# Reading an antibody interface on a DUF357 protein

The target is a DUF357 domain-containing protein from unclassified Candidatus Micrarchaeota, possibly one domain of it: MFMVGEKERVEIDIKKFHESMEGLPIGEREKLAVLTAKKYCSDAEYFLKKGEIFTAFGSIAYAHGLLDAIVKYKD

The starting binder is an antibody Fv: VH: EVKLLESGPGLVAPSESLSITCTISGFSLSLYMISWIRQPPGKGLEWLGVILITGTPDFNSLFKSRLSITRDNSKSQVFLEMDSLQTDDTAMYYCAKINDAGSIDYWGQGTSVTVSS VL: EIVMTQSPKFMSTSIGDRVNITCKATQNVEEYVTWYQQKPGQSPQALIFLASNRFTGVPARFTGSGSGTDFTLTINNVKSEDLADYFCLQDKHAEDTFGSGTKLEIK

Co-folded model of the target and the binder:
Amino acid sequence: MFMVGEKERVEIDIKKFHESMEGLPIGEREKLAVLTAKKYCSDAEYFLKKGEIFTAFGSIAYAHGLLDAIVKYKD
Amino acid sequence: EVKLLESGPGLVAPSESLSITCTISGFSLSLYMISWIRQPPGKGLEWLGVILITGTPDFNSLFKSRLSITRDNSKSQVFLEMDSLQTDDTAMYYCAKINDAGSIDYWGQGTSVTVSS
Amino acid sequence: EIVMTQSPKFMSTSIGDRVNITCKATQNVEEYVTWYQQKPGQSPQALIFLASNRFTGVPARFTGSGSGTDFTLTINNVKSEDLADYFCLQDKHAEDTFGSGTKLEIK
């Protein structure tokens, strides 16, 4: 039973990534990880546009993982 | 000023390989995708592929078995390699920048490649 | 693969005229169409993205419209410098595809 379509799930995760980036303070150590997370979000947007939903989900999930690690260890 | 400059061999013998370097300036290569396009003489434009920000390539299926696209962000360079060239691969080859909206916004001046014995 | 069919293939017009160039896709490409101008001996230059948005520096006399499968580039008040080939591009679907091209000549 599907509650949310796979494409819609990826769209939601991309939107949440952009919301999490708003106002995020970035330390010197975190700059590379944030840049890497942005790169994978961009890849997810590319693949979502092209209809490669599974690949897009993998990319945005990885971007969120990087961002979550930064937020949880910020100090 | 955004600039892209293609540098290639000019003349290639049939069955040999092509290598073209796209050197960019005026923007950070690490933040943008780069597309490759060619234009055979007197003909329209053919999309060859793109190199994504992560370094993942995506290719036109007609060329996929013969193409390699890579990037070196530290040199501000993107590389196109194509194997097993034939005379119908004669064309002007372009690299192009893809903007934040996902659209090609700036093209290089192109480099002419002729495949001849 | 998505085929982008342009018409007309060739057009001769006078300074001051209004010109319409169309691009038709074999499948729905939503708004993901970009228009390019290629003057003789030059590489392409970007005009319109996402069907209707002008790139920075593009004169207001260039407008784009359409969505789905039917797209139009309109050149109002044609000038001598508009002599060029014009191409559409779809990038909604894998294997980006260019239109067949329209050659615009100025009388």
């Amino acid at each position: 039973m599907f509650m949310v379509g796979e494409k819609e799930r990826v769209e939601i995760d991309i939107k949440k990534f952009h919301e999490s980036m708003e106002g995020l303070p970035i330390g010197e150590r975190e700059k590379l990880a944030v840049l890497t997370a942005k790169k994978y979000c961009s890849d997810a947007e590319y693949f979502l546009k092209k209809g490669e939903i599974f690949t897009a989900f993998g990319s945005i999930a990885y971007a969120h993982g990087l961002l979550d690690a930064i937020v949880k260890y910020k100090d | 000023e955004v600039k892209l400059l293609e540098s290639g061999p000019g003349l290639v013998a049939p069955s040999e390989s092509l290598s073209i370097t796209c050197t960019i300036s005026g923007f950070s290569l690490s933040l943008y995708m780069i597309s490759w396009i060619r234009q055979p003489p007197g003909k329209g434009l053919e999309w060859l592929g793109v190199i994504l920000i992560t370094g993942t390539p995506d290719f036109n299926s007609l060329f996929k078995s013969r193409l390699s696209i890579t990037r070196d962000n530290s040199k501000s360079q993107v590389f196109l390699e194509m194997d097993s060239l034939q005379t119908d691969d004669t064309a002007m080859y372009y690299c192009a920048k893809i903007n934040d909206a996902g659209s090609i916004d700036y093209w290089g001046q192109g480099t002419s490649v002729t495949v001849s014995s | 693969e998505i085929v982008m069919t342009q018409s007309p293939k060739f057009m001769s017009t006078s300074i001051g005229d209004r010109v319409n160039i169309t691009c038709k896709a074999t499948q729905n490409v939503e708004e993901y169409v970009t228009w390019y101008q290629q003057k003789p001996g030059q590489s392409p230059q970007a005009l319109i993205f996402l069907a209707s948005n002008r790139f920075t520096g593009v004169p207001a006399r260039f407008t784009g419209s359409g969505s789905g499968t039917d797209f139009t580039l309109t050149i109002n008040n044609v000038k001598s410098e508009d002599l060029a080939d014009y191409f559409c591009l779809q990038d909604k679907h894998a294997e980006d595809t260019f239109g067949s091209g329209t050659k615009l000549e100025i009388k």

The site is a helical surface made of the target's Leu35, Lys39, Tyr40, Ser42, Asp43, Glu45, Tyr46, Phe47, Lys49 and Lys50. Binder residues are labelled HC (heavy chain) or LC (light chain), and unlabelled residues belong to the target. Numbering is sequential along each chain and follows no antibody scheme.

All structures and binding changes here come from computation, not experiment. Each trial alters the working design, meaning the best-ranked so far, and is judged against it.

## Trial 1

Q: HC Val50 and HC Leu52, in CDR-H2, both rest against Tyr46, and the leucine also touches Asp43 and Phe47. LC His93, in CDR-L3, has a backbone hydrogen bond to Lys50. What happens on changing HC valine 50 to glutamine, HC leucine 52 to glutamine and LC histidine 93 to leucine?

A: Predicted binding is far weaker, and the starting design stays. The variant cannot be placed reliably on the target. Polar amides may be poor partners for this aromatic patch, but the three substitutions cannot be judged separately.

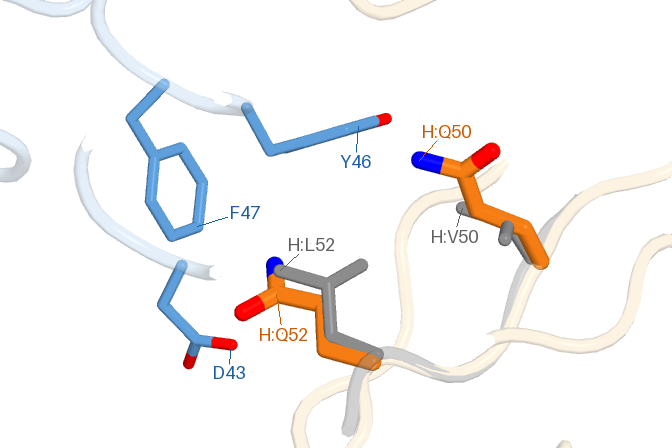
HC leucine 52 to glutamine and HC valine 50 to glutamine, overlaid on the earlier pose with Asp43, Tyr46 and Phe47 (old side chains gray, new ones orange, target residues blue). Throughout, dashed lines are the polar contacts of just the one model drawn; a bond that most other predictions lack is treated as absent in the text.

## Trial 2

Q: HC Thr54, in CDR-H2, lies against Lys39, Tyr40 and Asp43 and hydrogen-bonds to that aspartate. How does HC threonine 54 to aspartate fare?

A: It ranks worse and is dropped. No dependable pose emerges. A likely reason is that the carboxylate cannot donate threonine's hydrogen bond and would repel Asp43.

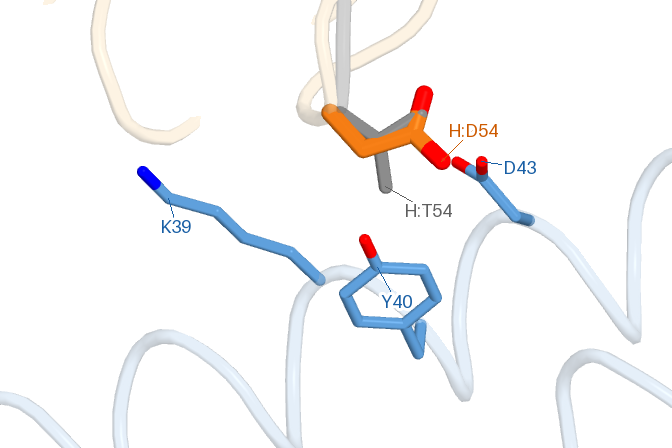
HC threonine 54 to aspartate, overlaid on the earlier pose with Lys39, Tyr40 and Asp43.

## Trial 3

Q: HC Leu52 sits against Asp43, Tyr46 and Phe47. What does HC leucine 52 to lysine do?

A: It is predicted to weaken binding greatly, so leucine stays. The binder's placement becomes uncertain. Lysine could in principle pair with Asp43, but it probably covers the aromatic rings less well, and charge is costly to bury.

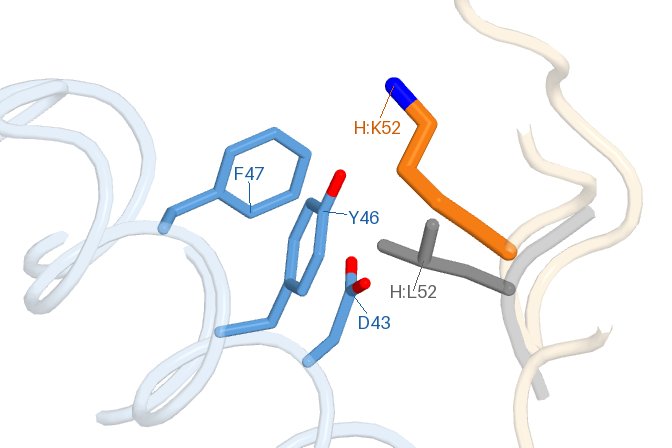
HC leucine 52 to lysine, with Asp43, Tyr46 and Phe47.

## Trial 4

Q: HC Ser30, in CDR-H1, only grazes Lys39. What follows from HC serine 30 to lysine?

A: The substitution is expected to hurt and is discarded. Without a trustworthy pose the cause is uncertain, but a long, positive side chain may repel Lys39.

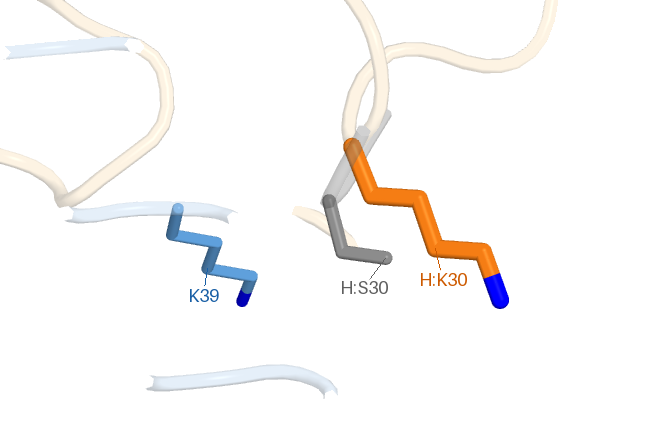
HC serine 30 to lysine, with Lys39.

## Trial 5

Q: HC Met33, in CDR-H1, leans on Tyr46. How does HC methionine 33 to tryptophan compare?

A: It ranks about the same, and methionine is retained. Tryptophan touches Ser42 and Tyr46 and hydrogen-bonds to Asp43. The pose shifts: HC Leu31 gains a backbone hydrogen bond to Lys39, while HC Ile53 gains one to Asp43 and reaches Tyr40. Meanwhile HC Thr54 leaves Lys39, and Lys49 loses its packing with LC Tyr32 and its salt bridge with LC Asp91. Gains and losses appear to cancel.

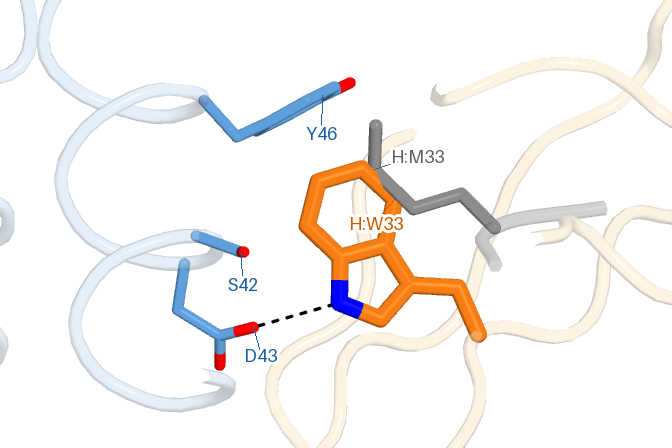
HC methionine 33 to tryptophan, with Ser42, Asp43 and Tyr46.

## Trial 6

Q: HC Gly102, in CDR-H3, makes only glancing contact with Lys49. What is the effect of HC glycine 102 to glutamine?

A: Predicted binding is stronger, and the variant becomes the working design. Glutamine lies against Tyr46 and Lys49, with a backbone hydrogen bond to the lysine. It probably fills space that glycine leaves empty, without bringing a charge.

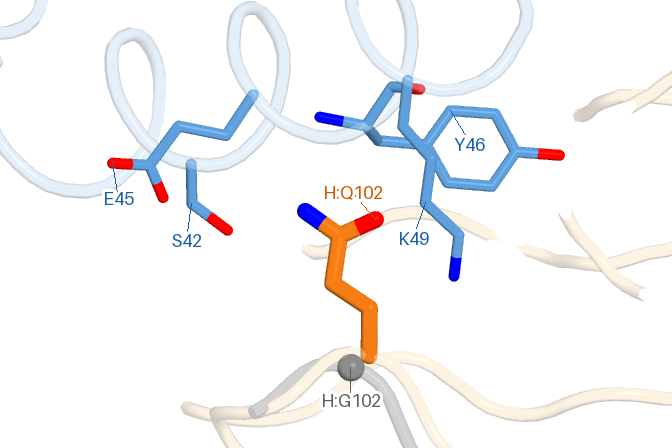
HC glycine 102 to glutamine, with Ser42, Glu45, Tyr46 and Lys49.

## Trial 7

Q: LC Lys92, in CDR-L3, hydrogen-bonds to the backbone of Lys49 and sits near the similarly charged Lys7. What comes of LC lysine 92 to tyrosine?

A: The variant is inferior by the score, so lysine stays. Tyrosine hydrogen-bonds to Lys7, and its backbone bonds to that of Lys50, but the bond to Lys49 is gone. That bond may be worth more than relief from the charge repulsion.

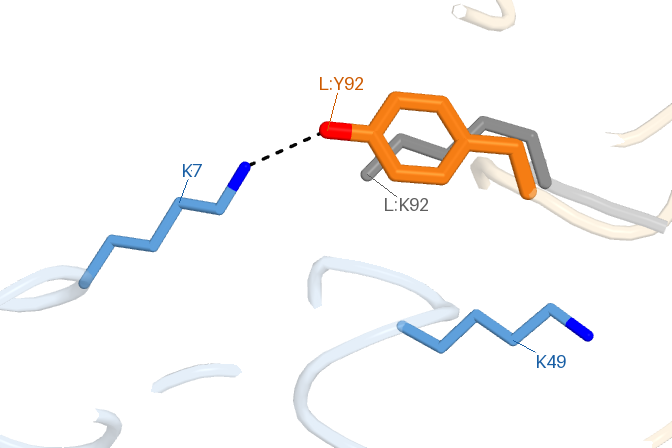
LC lysine 92 to tyrosine, with Lys7 and Lys49.

## Trial 8

Q: HC Leu52 contacts the rings of Tyr46 and Phe47, along with Asp43. How does HC leucine 52 to phenylalanine fare?

A: It ranks far worse and is rejected. The model finds no convincing placement. Phenylalanine is also nonpolar, so its bulk or flat shape is the likelier problem.

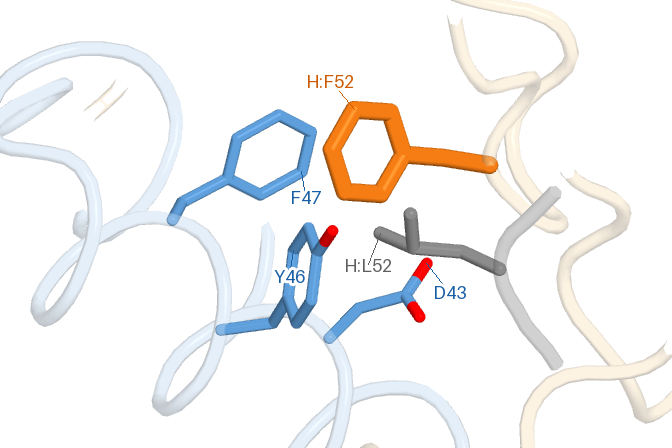
HC leucine 52 to phenylalanine, with Asp43, Tyr46 and Phe47.

## Trial 9

Q: With HC Leu52 still against Asp43, Tyr46 and Phe47, what about HC leucine 52 to isoleucine?

A: Predicted binding is much weaker, and leucine remains. Again the pose is unreliable. Isoleucine matches leucine in size but branches nearer the backbone, which suggests that this position demands a precise shape.

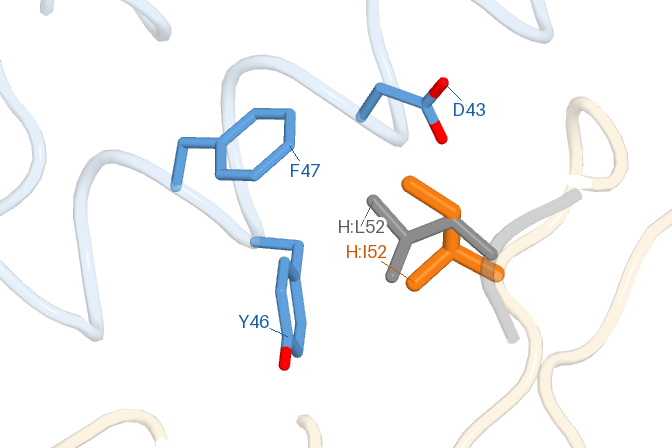
HC leucine 52 to isoleucine, with Asp43, Tyr46 and Phe47.

## Trial 10

Q: HC Leu52 keeps those contacts. In CDR-L3, LC His93 now just brushes Lys50, and LC Asp96 forms a salt bridge with it. What results from HC leucine 52 to phenylalanine, LC histidine 93 to tyrosine and LC aspartate 96 to tyrosine?

A: The combination is expected to hurt badly, and none of it is kept. No credible pose is found. The phenylalanine alone has a large effect in trial 8, so the tyrosines' share is unknown, although tyrosine cannot form the salt bridge.

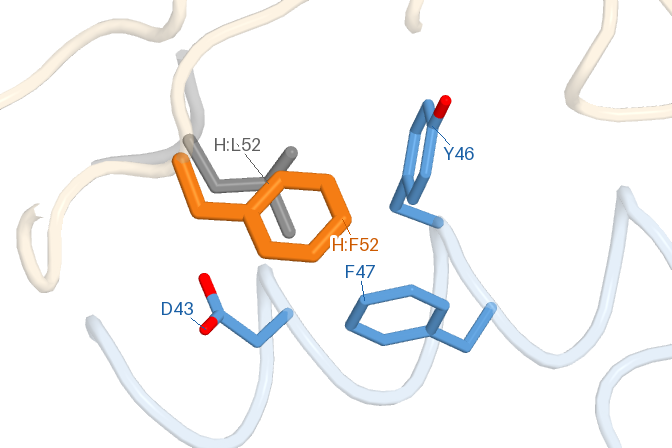
HC leucine 52 to phenylalanine, overlaid on the earlier pose with Asp43, Tyr46 and Phe47.

## Trial 11

Q: HC Ile53, in CDR-H2, rests on Lys39. What does HC isoleucine 53 to histidine do?

A: It is predicted to strengthen binding greatly and joins the working design. Histidine keeps the Lys39 contact, reaches Ser42, and hydrogen-bonds to Asp43 through both side chain and backbone. HC Thr54 also gains a backbone hydrogen bond to Asp43. A ring that can both pack and donate a hydrogen bond seems well matched to this polar patch.

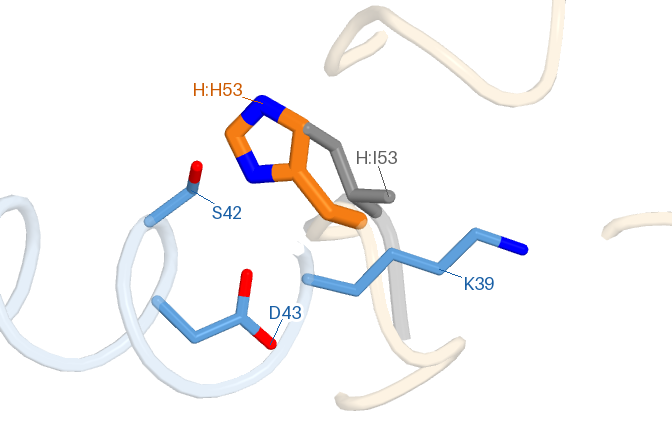
HC isoleucine 53 to histidine, with Lys39, Ser42 and Asp43.

## Trial 12

Q: HC Met33 still lies against Tyr46. How does HC methionine 33 to asparagine compare?

A: It ranks far worse, so methionine stays. The binder adopts a different pose, in which asparagine has no lasting contact with the target. Since tryptophan is tolerated here, the position probably needs a sizeable, largely nonpolar side chain to reach Tyr46.

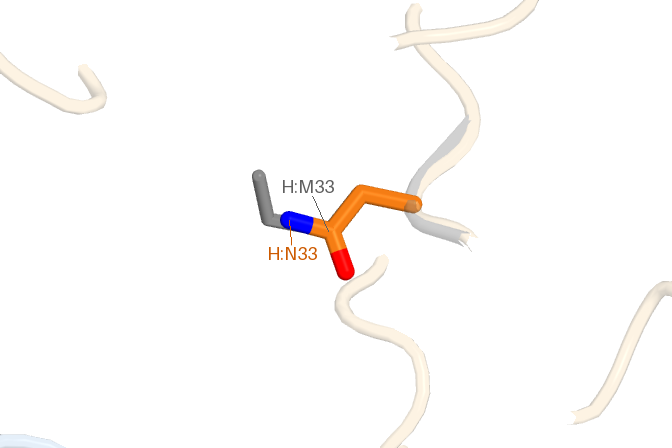
HC methionine 33 to asparagine, with the earlier binder overlaid on the variant's pose and no target residues drawn.

## Trial 13

Q: HC Gln102 currently packs against Lys49. What happens with HC glutamine 102 to glycine?

A: Predicted binding is weaker, and glutamine is kept. Glycine hardly reaches Lys49. This mirrors trial 6 and suggests that the side chain still contributes with HC His53 present.

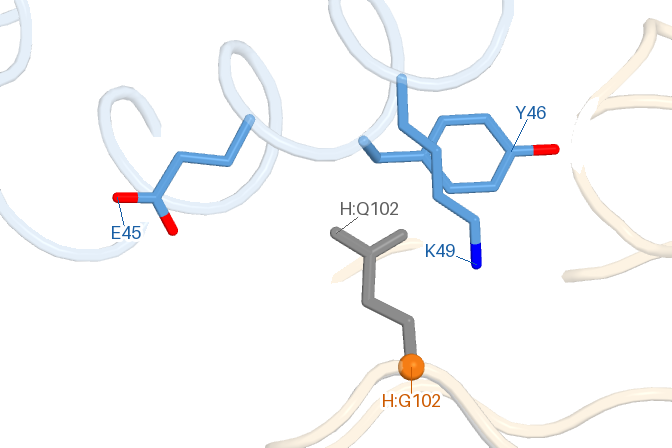
HC glutamine 102 to glycine, with Glu45, Tyr46 and Lys49.

## Trial 14

Q: HC Leu31 (CDR-H1) has no persistent target contact, HC Thr56 (CDR-H2) skims Asp43 and Phe47, and LC Tyr32 (CDR-L1) lies against Lys49. What follows from HC leucine 31 to isoleucine, HC threonine 56 to isoleucine and LC tyrosine 32 to tryptophan?

A: This variant is inferior by the score and is set aside. Neither isoleucine engages the target steadily, while tryptophan keeps the Lys49 contact. HC Arg71 comes close to Lys39, which may add repulsion, but the contacts single out no substitution as the cause.

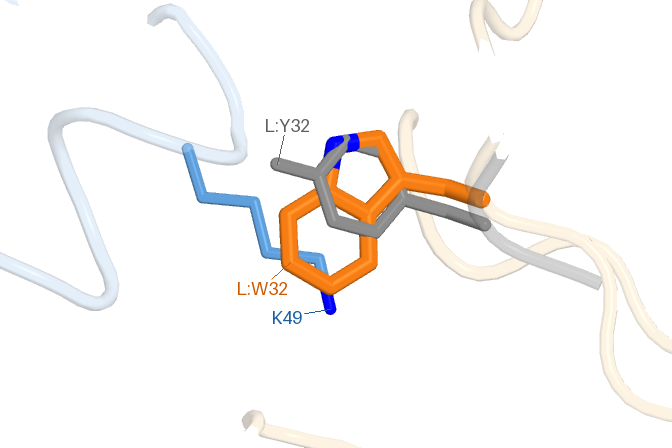
LC tyrosine 32 to tryptophan, with Lys49.

## Trial 15

Q: HC Thr54 touches Lys39, Tyr40 and Asp43, and now bonds to the aspartate through both side chain and backbone. What is the effect of HC threonine 54 to phenylalanine?

A: It is predicted to weaken binding sharply, and threonine remains. Phenylalanine lies against Thr36, Lys39 and Tyr40 but makes no hydrogen bond to Asp43. HC His53 now packs against Asp43, yet loses its backbone bond to it and its Ser42 contact. LC Asp91 loses a backbone bond to Lys50, while HC Ser30 and LC His93 gain backbone bonds to Lys39 and Lys50 respectively. As with aspartate here, disrupted hydrogen bonding to Asp43 is the likely cost.

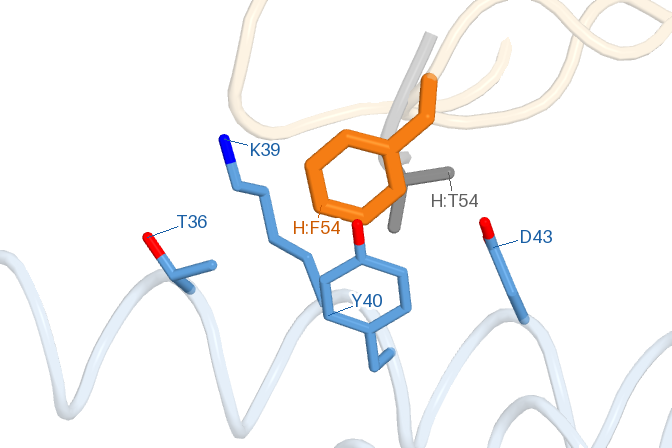
HC threonine 54 to phenylalanine, with Thr36, Lys39, Tyr40 and Asp43.

## Trial 16

Q: HC Leu52 continues to meet Asp43, Tyr46 and Phe47. How does HC leucine 52 to arginine fare?

A: It ranks far worse and is dropped. The binder has no well-defined placement. Like the other replacements here, arginine presumably cannot reproduce leucine's fit, whatever attraction Asp43 offers.

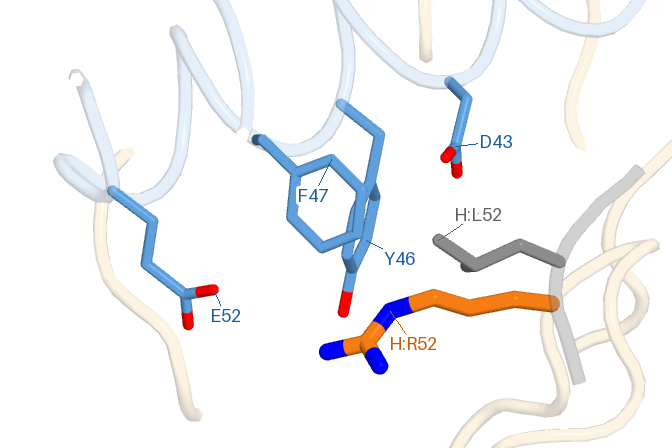
HC leucine 52 to arginine, with Asp43, Tyr46, Phe47 and Glu52.

## Trial 17

Q: HC Ser30 grazes Lys39, LC Tyr32 rests on Lys49, and LC Ala94, in CDR-L3, lightly touches Lys50. What results from HC serine 30 to alanine, LC tyrosine 32 to tryptophan and LC alanine 94 to threonine?

A: Together they are expected to help, and all three enter the working design. Alanine still only grazes Lys39, tryptophan lies against Lys49, and threonine adds a hydrogen bond to Lys50. That bond is a plausible contributor, but no substitution is isolated. The tryptophan also appears in the lower-ranked variant of trial 14, so its own effect is unresolved.

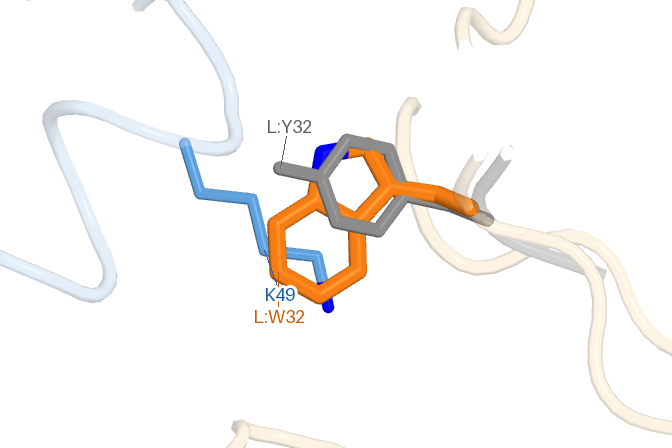
LC tyrosine 32 to tryptophan, with Lys49.

## The resulting design

The overall best is the variant from trial 17: VH: EVKLLESGPGLVAPSESLSITCTISGFSLALYMISWIRQPPGKGLEWLGVILHTGTPDFNSLFKSRLSITRDNSKSQVFLEMDSLQTDDTAMYYCAKINDAQSIDYWGQGTSVTVSS VL: EIVMTQSPKFMSTSIGDRVNITCKATQNVEEWVTWYQQKPGQSPQALIFLASNRFTGVPARFTGSGSGTDFTLTINNVKSEDLADYFCLQDKHTEDTFGSGTKLEIK

It differs from the start by HC Ala30, HC His53, HC Gln102, LC Trp32 and LC Thr94. Its predicted binding is far stronger than the starting design's, and its interface is modelled with confidence.

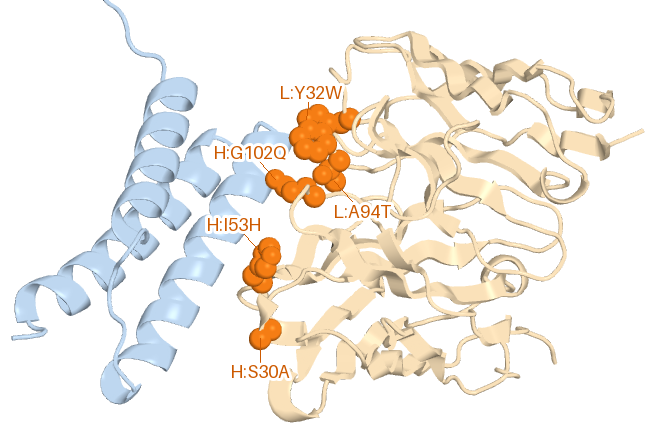
The whole final complex, with the target pale blue, the binder pale orange and side chains that differ from the start as orange spheres.

## What this target wants

At Tyr46 and Phe47, the predictions favor closely fitted nonpolar packing, above all from leucine at HC 52. HC Val50 and HC Met33 also cover Tyr46, and HC Asp58 hydrogen-bonds to it. Tryptophan is tolerated at HC 33.

At Asp43, they favor hydrogen-bond donors: histidine at HC 53 and threonine at HC 54.

At Lys49, they favor glutamine over glycine at HC 102, where it also bonds to the Glu45 backbone in the final model, and lysine over tyrosine at LC 92. The best design also offers Lys49 an aromatic ring at LC 32 and a salt bridge from LC Asp91, while Lys50 meets LC Asp96 and the hydroxyl of LC Thr94. These last four positions are not tested individually.

The predictions argue against replacing HC Leu52, even with isoleucine, against aspartate or phenylalanine at HC 54, against asparagine at HC 33, and against lysine at HC 30 beside Lys39.